# Substitutions in a minibinder against a STAS/SEC14 protein

The target is a STAS/SEC14 domain-containing protein from Pontibacter.

Target sequence: MPAPRVVLFNEPELLIYMVPKHQLMVVQANGVVPSATYRQGLQAATDAAIEGRLKYWLINNRAGGIISPDDQNWANEVIAPQLAYKTAIAKMAIIEPEDVLSHLILEGMMDEGRNIFPFQMQFFEKIEDAYVWFGDSDLSLGL

Starting minibinder: MKILKIIALFLYFLEAVRIVREMRKDGTISKKEELEILRKVRKKVKEAKEELAEALGLSPKERKKLSRDISNIFWDMVFSVVYEEEEEQ

Co-folded model of the target and the binder:
């Protein structure tokens, strides 16, 4: 039986929920996320992760589109410092986008953040491998 | 090392993006091959940006701003070519 979810943000292009039992935040993109949706959703996720002291963050961009340059800059200037200095994140898993340009953009954002983030970041092809990497056996079995 | 080198690599990357995405659509190359090709071009653009910053004697803060400005222009053009203006090749 899966652990309860707390839905934080639910738009066609962006679904964000947390699973407090597993200290997990999930950010799931579908297509190109409109700028207002992207920024509102990521700020809500960041606020909830700060308050809940969540350890694991799953960025599921398998179906995600590219992130605009303005939104990339905003995330790097506004969200990344909060993630680096105000959250308890230990591991962030990124599910590889099917779109290669989306994948390259995420690589660049991860490279930019790698020198300021105190947590581990890694790409995965399969979500199941990310859950194993988090090291929570209930997550791996209950999903 | 000069702005012209970056512009030339920039235009080369845009053309590479257009070509390899068509090859991906028709099955000529895999996702992995497309990714590897575009990573190599991105690496050359990054190297050219670093050479330009060194030649201009930029401080660390100035290098960061230059790199960000170039990347913004770069991805704005890629977005326009690939997603907003569909021209089949």
């Amino acid at each position: 039986m899966p652990a309860p979810r707390v839905v934080l943000f639910n738009e066609p292009e962006l679904l964000i929920y947390m699973v407090p039992k597993h200290q997990l935040m999930v950010v799931q993109a579908n297509g190109v996320v409109p700028s207002a949706t992207y920024r509102q959703g990521l700020q809500a996720a960041t606020d909830a992760a700060i308050e809940g002291r969540l350890k694991y963050w799953l960025i599921n961009n398998r179906a995600g589109g590219i992130i605009s340059p303005d939104d990339q800059n905003w995330a790097n200037e506004v969200i990344a410092p909060q993630l680096a200095y105000k959250t308890a994140i230990a591991k962030m898993a990124i599910i590889e986008p099917e779109d290669v340009l989306s994948h390259l953009i995420l690589e660049g954002m991860m490279d930019e953040g790698r020198n300021i983030f105190p947590f581990q970041m890694q790409f995965f092809e399969k979500i199941e491998d990310a859950y194993v990497w988090f090291g929570d056996s209930d997550l791996s079995l209950g999903l | 090392m000069k702005i012209l080198k970056i512009i030339a690599l920039f235009l080369y990357f845009l053309e590479a993006v257009r070509i390899v995405r068509e090859m991906r659509k028709d099955g000529t190359i895999s996702k992995k091959e497309e990714l590897e090709i575009l990573r190599k071009v991105r690496k050359k653009v990054k190297e050219a940006k670093e050479e330009l910053a060194e030649a201009l004697g930029l401080s660390p803060k100035e290098r960061k701003k230059l790199s960000r400005d170039i990347s913004n222009i770069f991805w704005d053009m890629v977005f326009s070519v690939v997603y907003e203006e569909e021209e089949e090749q």

All structures and effects on binding here are computed, so they are plausible estimates rather than measurements.

## Around the target's Val100

Binder residues Glu34 and Phe79 rest on the target's Val100 and Ile66 respectively, and binder Arg39 forms a salt bridge with target Glu107. Is E34L/R39V/F79Y worth making?

Probably not; binding is predicted to fall sharply. No reliable pose emerges, so contacts cannot show which substitution is responsible. The starting design remains the running best.

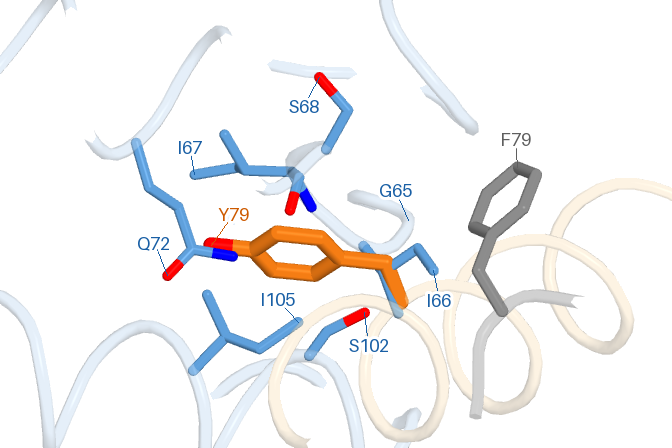
F79Y is overlaid on the earlier pose near target Ile66 and Ile105, with the old side chain gray, the new one orange and target residues blue. Throughout, dashed lines are the polar contacts of just the one model drawn; some don't hold up in repeat predictions, and the text doesn't count them.

Binder Glu34 touches target Val100, while the binder's Ala8 and Ser80 have no steady target contact. True or false: would A8E/E34A/S80E cost some binding?

False; predicted binding improves, and this candidate becomes the running best. Ala34 only grazes Val100, and neither new glutamate engages the target. Contacts shift along binder helix 1, where Arg24 replaces Arg21 as the partner of target Asp99. Removing a negative charge near an acidic target loop may help, but no substitution is tested alone.

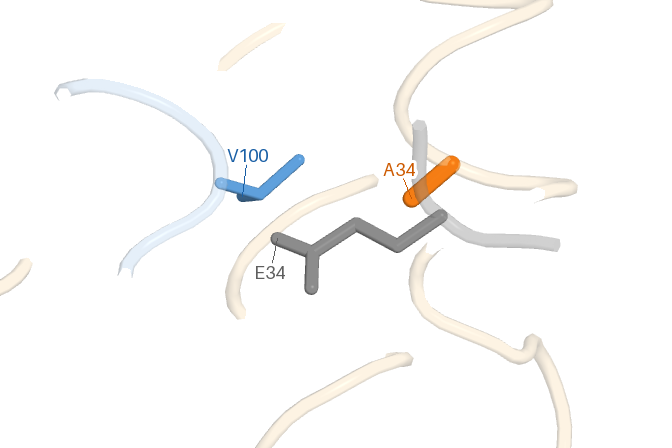
E34A is shown beside target Val100.

Binder Arg21 now lacks a steady partner. Is R21M affinity-enhancing, affinity-reducing or neutral?

Affinity-enhancing, by prediction, and it is carried forward. Met21 lies against target Val100 and Leu101, and binder Lys31 gains a salt bridge to target Glu96. A flexible, nonpolar side chain probably suits this hydrophobic patch better than a charged one.

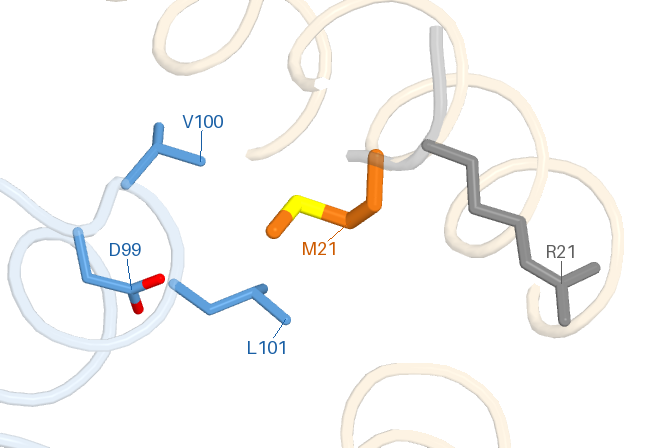
R21M is shown with target Asp99, Val100 and Leu101.

On binder helix 2, Ala34, Leu35 and Leu38 all touch target Val100, and between them the leucines cover target Leu101, His103 and Leu104. Which way does binding move with A34S/L35A/L38G?

Steeply downward in the prediction, with no dependable pose. The smaller side chains presumably give up hydrophobic packing, and glycine may also loosen the helix.

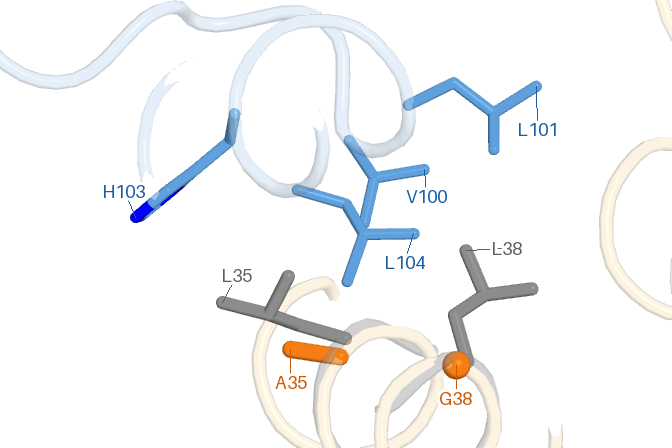
L35A and L38G are overlaid on the earlier pose near target Val100, Leu101, His103 and Leu104.

## Along binder helix 3

Binder Arg68 touches target Asn73 and pairs with Glu77, while binder Val82 grazes target Leu101. What does R68K/V82I do to binding?

It is predicted to weaken it. Lys68 keeps the Asn73 contact but loses the salt bridge, and Ile82 has no steady partner. Lysine's shorter reach may matter, though the two effects are not separated.

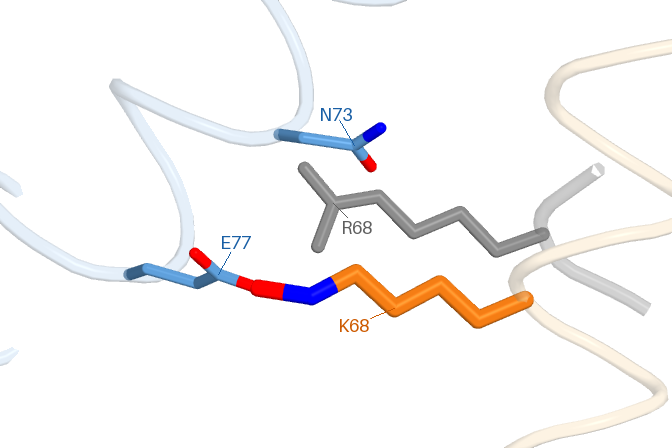
R68K is shown with target Asn73 and Glu77.

Binder Ser67 makes no lasting contact with the target. What is the verdict on S67K?

Favourable: modelled binding improves, and the running best takes on Lys67. The lysine makes no lasting contact either, so the contacts leave this gain unexplained.

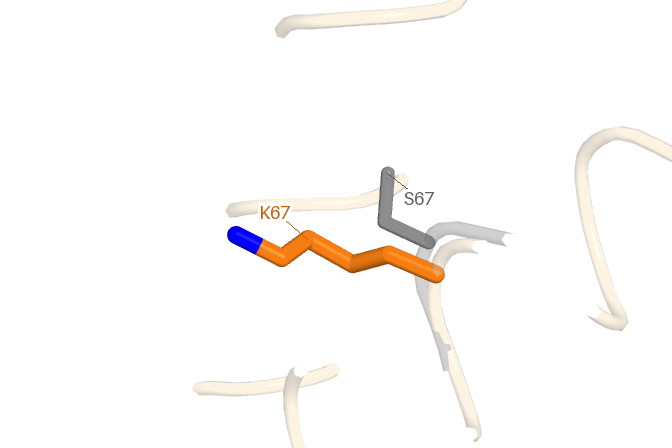
S67K is shown with no target residue close enough to draw.

Binder Asn72 touches the target's Pro69 and hydrogen-bonds to its Asp70 and Asn73; binder Val82 sits against target Leu101. Is N72V/V82R worthwhile?

Probably not; a large loss of binding is predicted. Val72 keeps only Pro69, while Arg82 leaves Leu101 for target Ile66 and a salt bridge with target Asp99. That bridge apparently cannot repay the lost hydrogen bonds and packing.

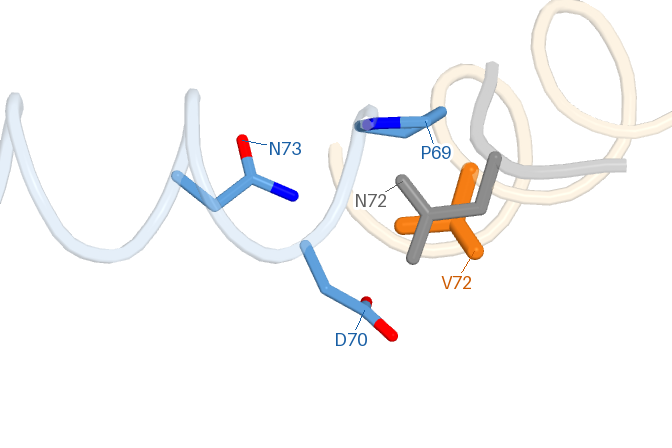
N72V is shown with target Pro69, Asp70 and Asn73.

## Binder helix 2 and the target's Leu104

Binder Arg42 lies against target Leu104, hydrogen-bonds to its backbone and forms a salt bridge with target Glu107. Is it true that R42Y would cost binding?

True, and the predicted loss is large. Tyr42 still touches Leu104 but makes neither polar interaction, which suggests that packing alone is insufficient here.

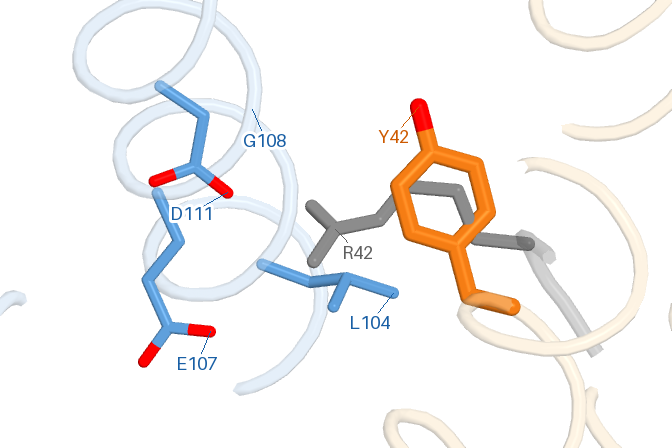
R42Y is shown with target Leu104, Glu107, Gly108 and Asp111.

Binder Leu38 nestles against target Val100 and Leu104. Does L38Y enhance affinity, reduce it or leave it alone?

It greatly reduces computed affinity. Tyr38 keeps both contacts and adds target Leu101, but binder Met21 loses Val100 and binder Phe79 loses Leu101. The larger ring may crowd its neighbours off the patch.

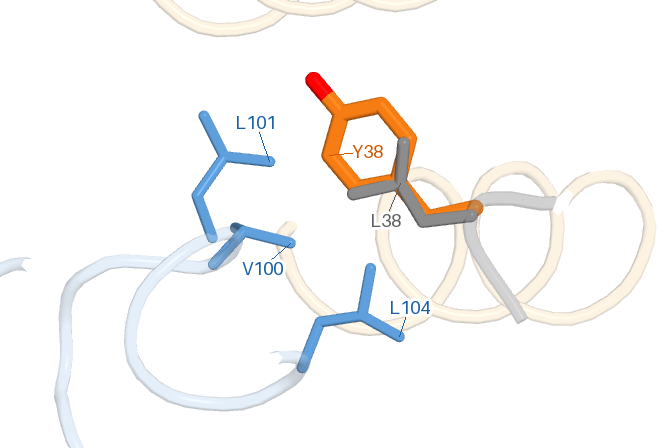
L38Y is shown with target Val100, Leu101 and Leu104.

Binder Arg39 pairs with target Glu107. In which direction does R39F shift binding?

Downward: predicted binding deteriorates severely. The salt bridge disappears and the binder adopts a different pose, with Phe39 on target Leu101, Leu104 and Ile105. The charge pair may help hold the original orientation.

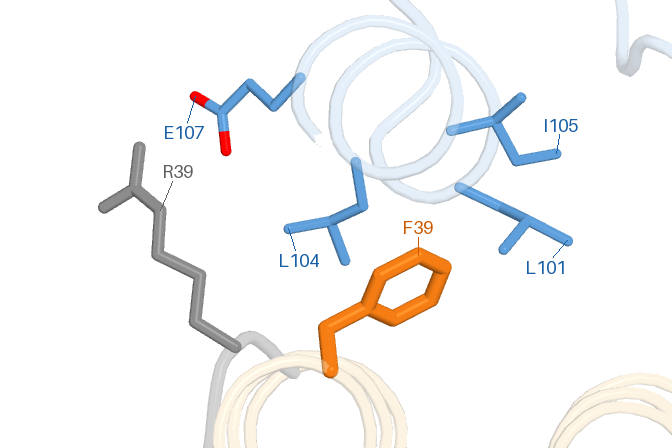
R39F is shown with target Leu101, Leu104, Ile105 and Glu107.

Binder Leu38, touching target Val100 and Leu104, is an isomer of isoleucine. What does L38I do to binding?

It weakens modelled binding greatly. Ile38 retains Leu104 but loses Val100. Taken with the tyrosine result, this suggests that the site needs leucine's particular shape as well as its hydrophobicity.

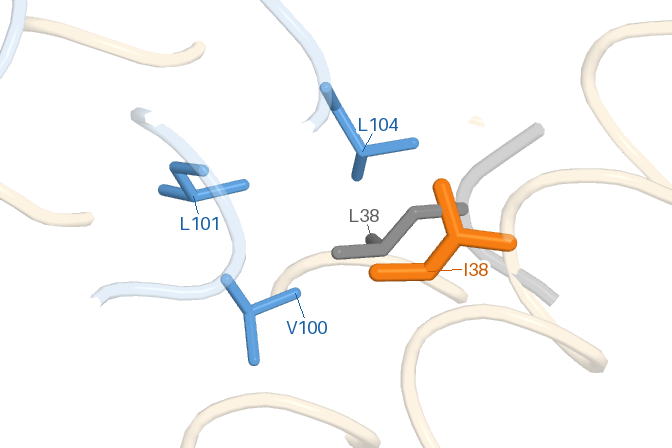
L38I is shown with target Val100, Leu101 and Leu104.

Binder Arg42 holds target Leu104 and Glu107, while binder Phe79 spans target Ile66, Pro69, Leu101 and Ile105. What is the verdict on R42W/F79L?

Unfavourable, with much weaker binding expected. Trp42 merely brushes Leu104, and Leu79 reaches only Ile66. Losing arginine's polar bonds and phenylalanine's broad coverage could both contribute.

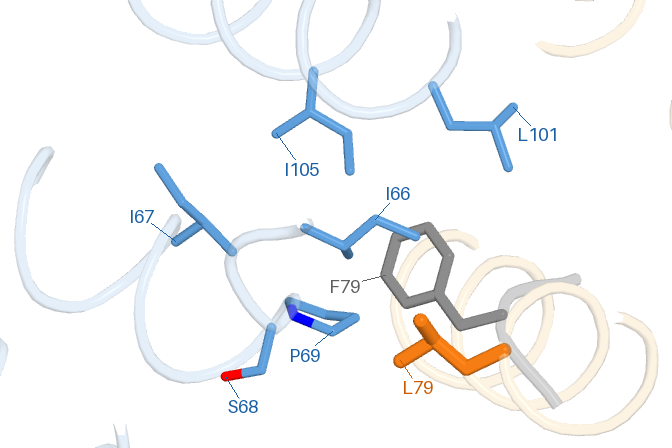
F79L is shown with target Ile66, Pro69, Leu101 and Ile105.

## The target's stretch from Glu96 to Glu107

Binder Arg24 now just skims target Val100, and binder Ser71 has no steady partner. Is R24W/S71N worth trying?

Probably, yes. A gain in binding is predicted, and both substitutions join the running best. Trp24 lies across target Glu98, Asp99 and Val100, while Asn71 stays unengaged. The broad ring covering this loop edge is a plausible cause, although it is not tested alone.

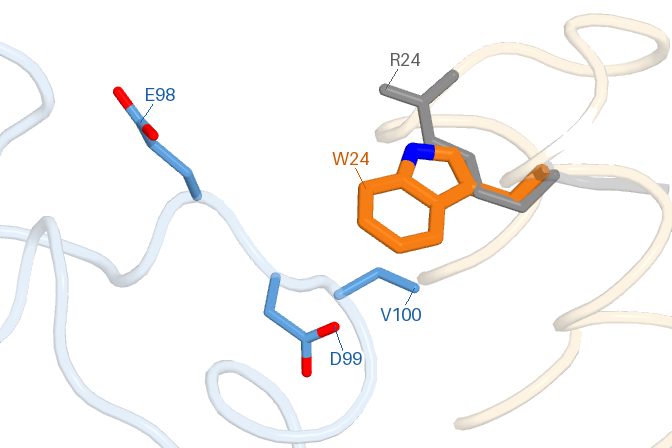
R24W is shown with target Glu98, Asp99 and Val100.

Binder Met21 covers target Val100 and Leu101, binder Leu35 meets target Val100, His103 and Leu104, and binder Arg42 holds Leu104 and Glu107. True or false: would M21L/L35F/R42A sacrifice binding?

True; predicted binding drops heavily. Leu21 keeps both partners, Phe35 trades Val100 for Glu107, and Ala42 hardly reaches Leu104. Binder Arg39 also loses its salt bridge, so Glu107 is left without either arginine pairing, a likely part of the cost.

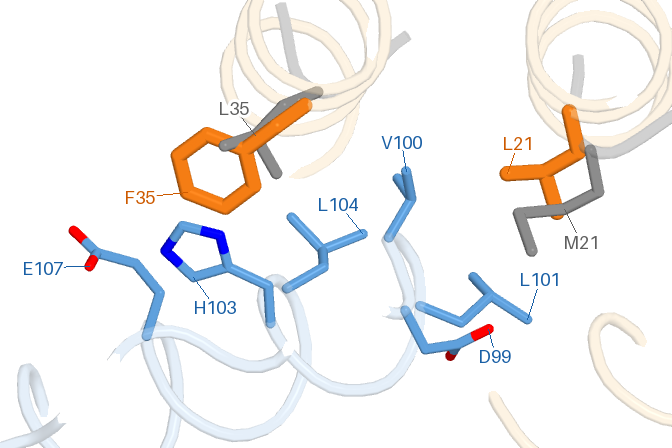
L35F and M21L are shown with target Val100, Leu101, His103, Leu104 and Glu107.

With Trp24 in the binder, its Arg42 still bonds to target Leu104 and Glu107. Is R42Y enhancing, reducing or neutral in this setting?

Strongly affinity-reducing again, by prediction. Tyr42 scarcely touches Leu104. Tyrosine, tryptophan and alanine all miss the backbone hydrogen bond and salt bridge, pointing to a need for arginine's charged tip.

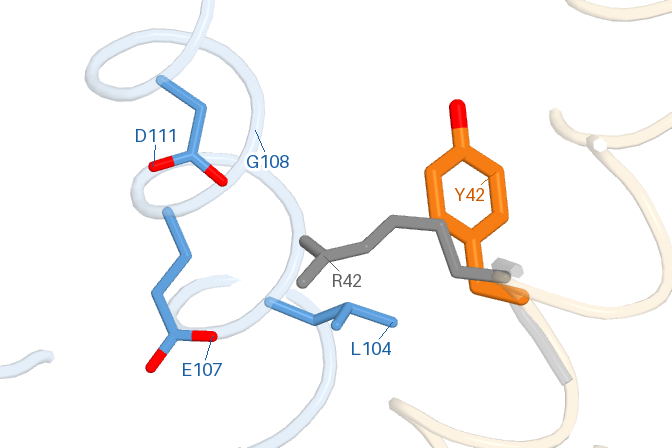
R42Y is shown near target Leu104 and Glu107.

Binder Lys31 pairs with the target's Glu96, hydrogen-bonds to its Pro97 backbone and His103, and touches its Val100. Which way does K31P move binding?

Neither way appreciably in the prediction, and the running best stays unchanged. Pro31 only grazes Val100, while binder Arg39 gains contact with target Leu104. The lysine's bonds may be worth little overall, perhaps because water competes for them.

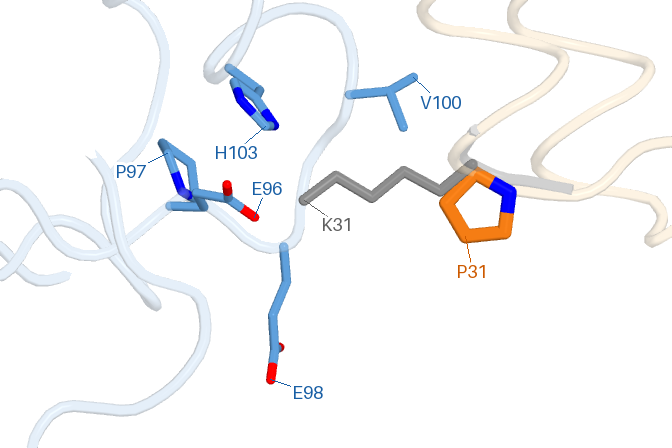
K31P is shown with target Glu96, Pro97, Val100 and His103.

## The two ends of binder helix 3

Binder Lys31 engages the target's Glu96 loop, and binder Phe79 spans target Ile66, Pro69, Leu101 and Ile105. Binder Tyr83 touches target Ile66, Asp99 and Leu101, hydrogen-bonding to Asp99. What does K31P/F79M/Y83E do?

It sharply weakens predicted binding. Pro31 skims target Val100, Met79 keeps only Ile66, and Glu83 has no steady contact. Since K31P alone is about neutral, replacing the aromatic pair is the likelier cause, and Asp99 may also repel the new glutamate.

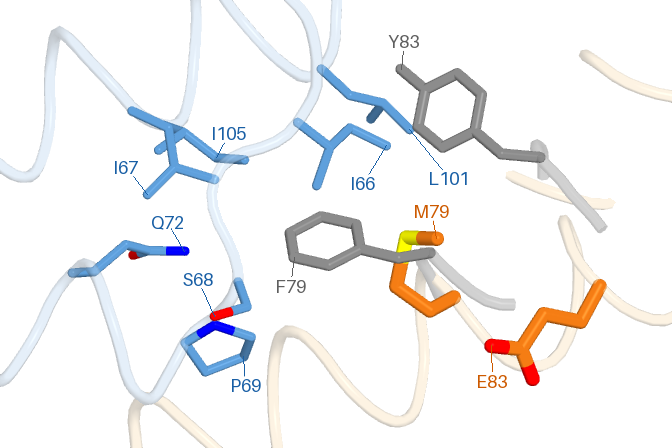
F79M and Y83E are shown with target Ile66, Pro69, Leu101 and Ile105.

Binder Met23 has no steady partner, while binder Arg68 meets target Asn73 and Glu77. What is the verdict on M23L/R68N?

Unfavourable, with weaker computed binding. Leu23 remains unengaged, and Asn68 only brushes Asn73. As with lysine at this position, the Glu77 salt bridge is lost, which may explain both results.

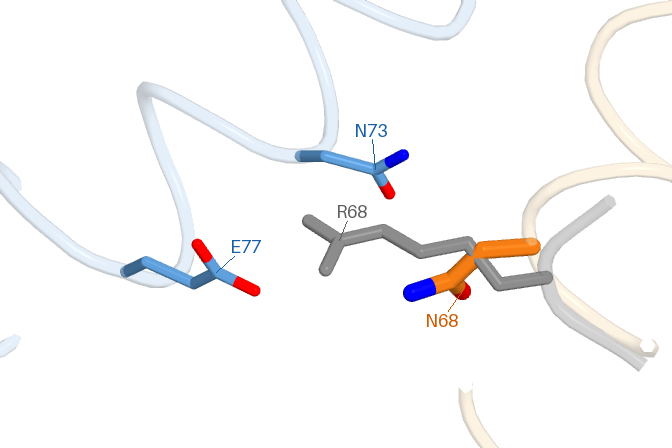
R68N is shown with target Asn73 and Glu77.

Binder Arg39 pairs with target Glu107, binder Phe79 covers the patch around target Ile66 and Ile105, and binder Val82 touches target Leu101. Is R39F/F79L/V82R worth making?

Probably not; binding is expected to fall steeply. Phe39 rests on target Leu104 and Glu107, Leu79 loses steady contact, and Arg82 reaches Ile66 and pairs with target Asp99. Both salt bridges to Glu107 vanish, and the new one seemingly cannot offset the combined losses.

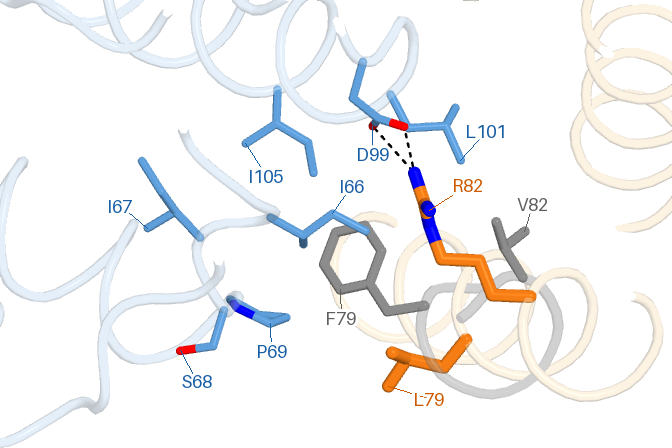
F79L and V82R are shown with target Ile66, Pro69, Asp99, Leu101 and Ile105.

## The whole interface

The best design carries A8E/R21M/R24W/E34A/S67K/S71N/S80E. It is predicted to bind far better than the start, with a confidently modelled interface.

Final sequence: MKILKIIELFLYFLEAVRIVMEMWKDGTISKKEALEILRKVRKKVKEAKEELAEALGLSPKERKKLKRDINNIFWDMVFEVVYEEEEEQ

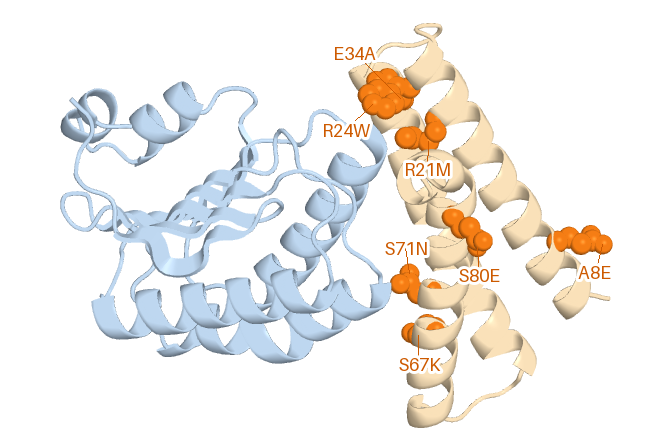
The final complex is shown with the target pale blue, the binder pale orange and side chains that differ from the start as orange spheres.

The predictions favor close nonpolar coverage of the target's Val100, Leu101, Leu104 and Ile105. The binder supplies it through Met21, Leu35, Leu38, Trp75 and Val82, with a small Ala34 and a broad Trp24 beside Val100. Its aromatic Phe79 and Tyr83 link this patch to target Ile66.

Around that core, they favor specific polar partners: binder Arg39 and Arg42 for target Glu107, binder Arg68 for target Glu77, and binder Asn72 for target Asp70 and Asn73. Single substitutions support the first two arginines, whereas the case for Arg68 and Asn72 rests on combined changes. Binder Lys67 is favored without an evident contact, while Lys31 appears dispensable despite its bonds.

In the binder, the predictions argue against aromatic replacements for Arg39 or Arg42, reshaping Leu38, shrinking the helix 2 leucines, and removing the rings at positions 79 and 83. They tend to reward added packing where a side chain does little, provided the established hydrophobic fit and the salt bridges to target Glu107 and Glu77 survive.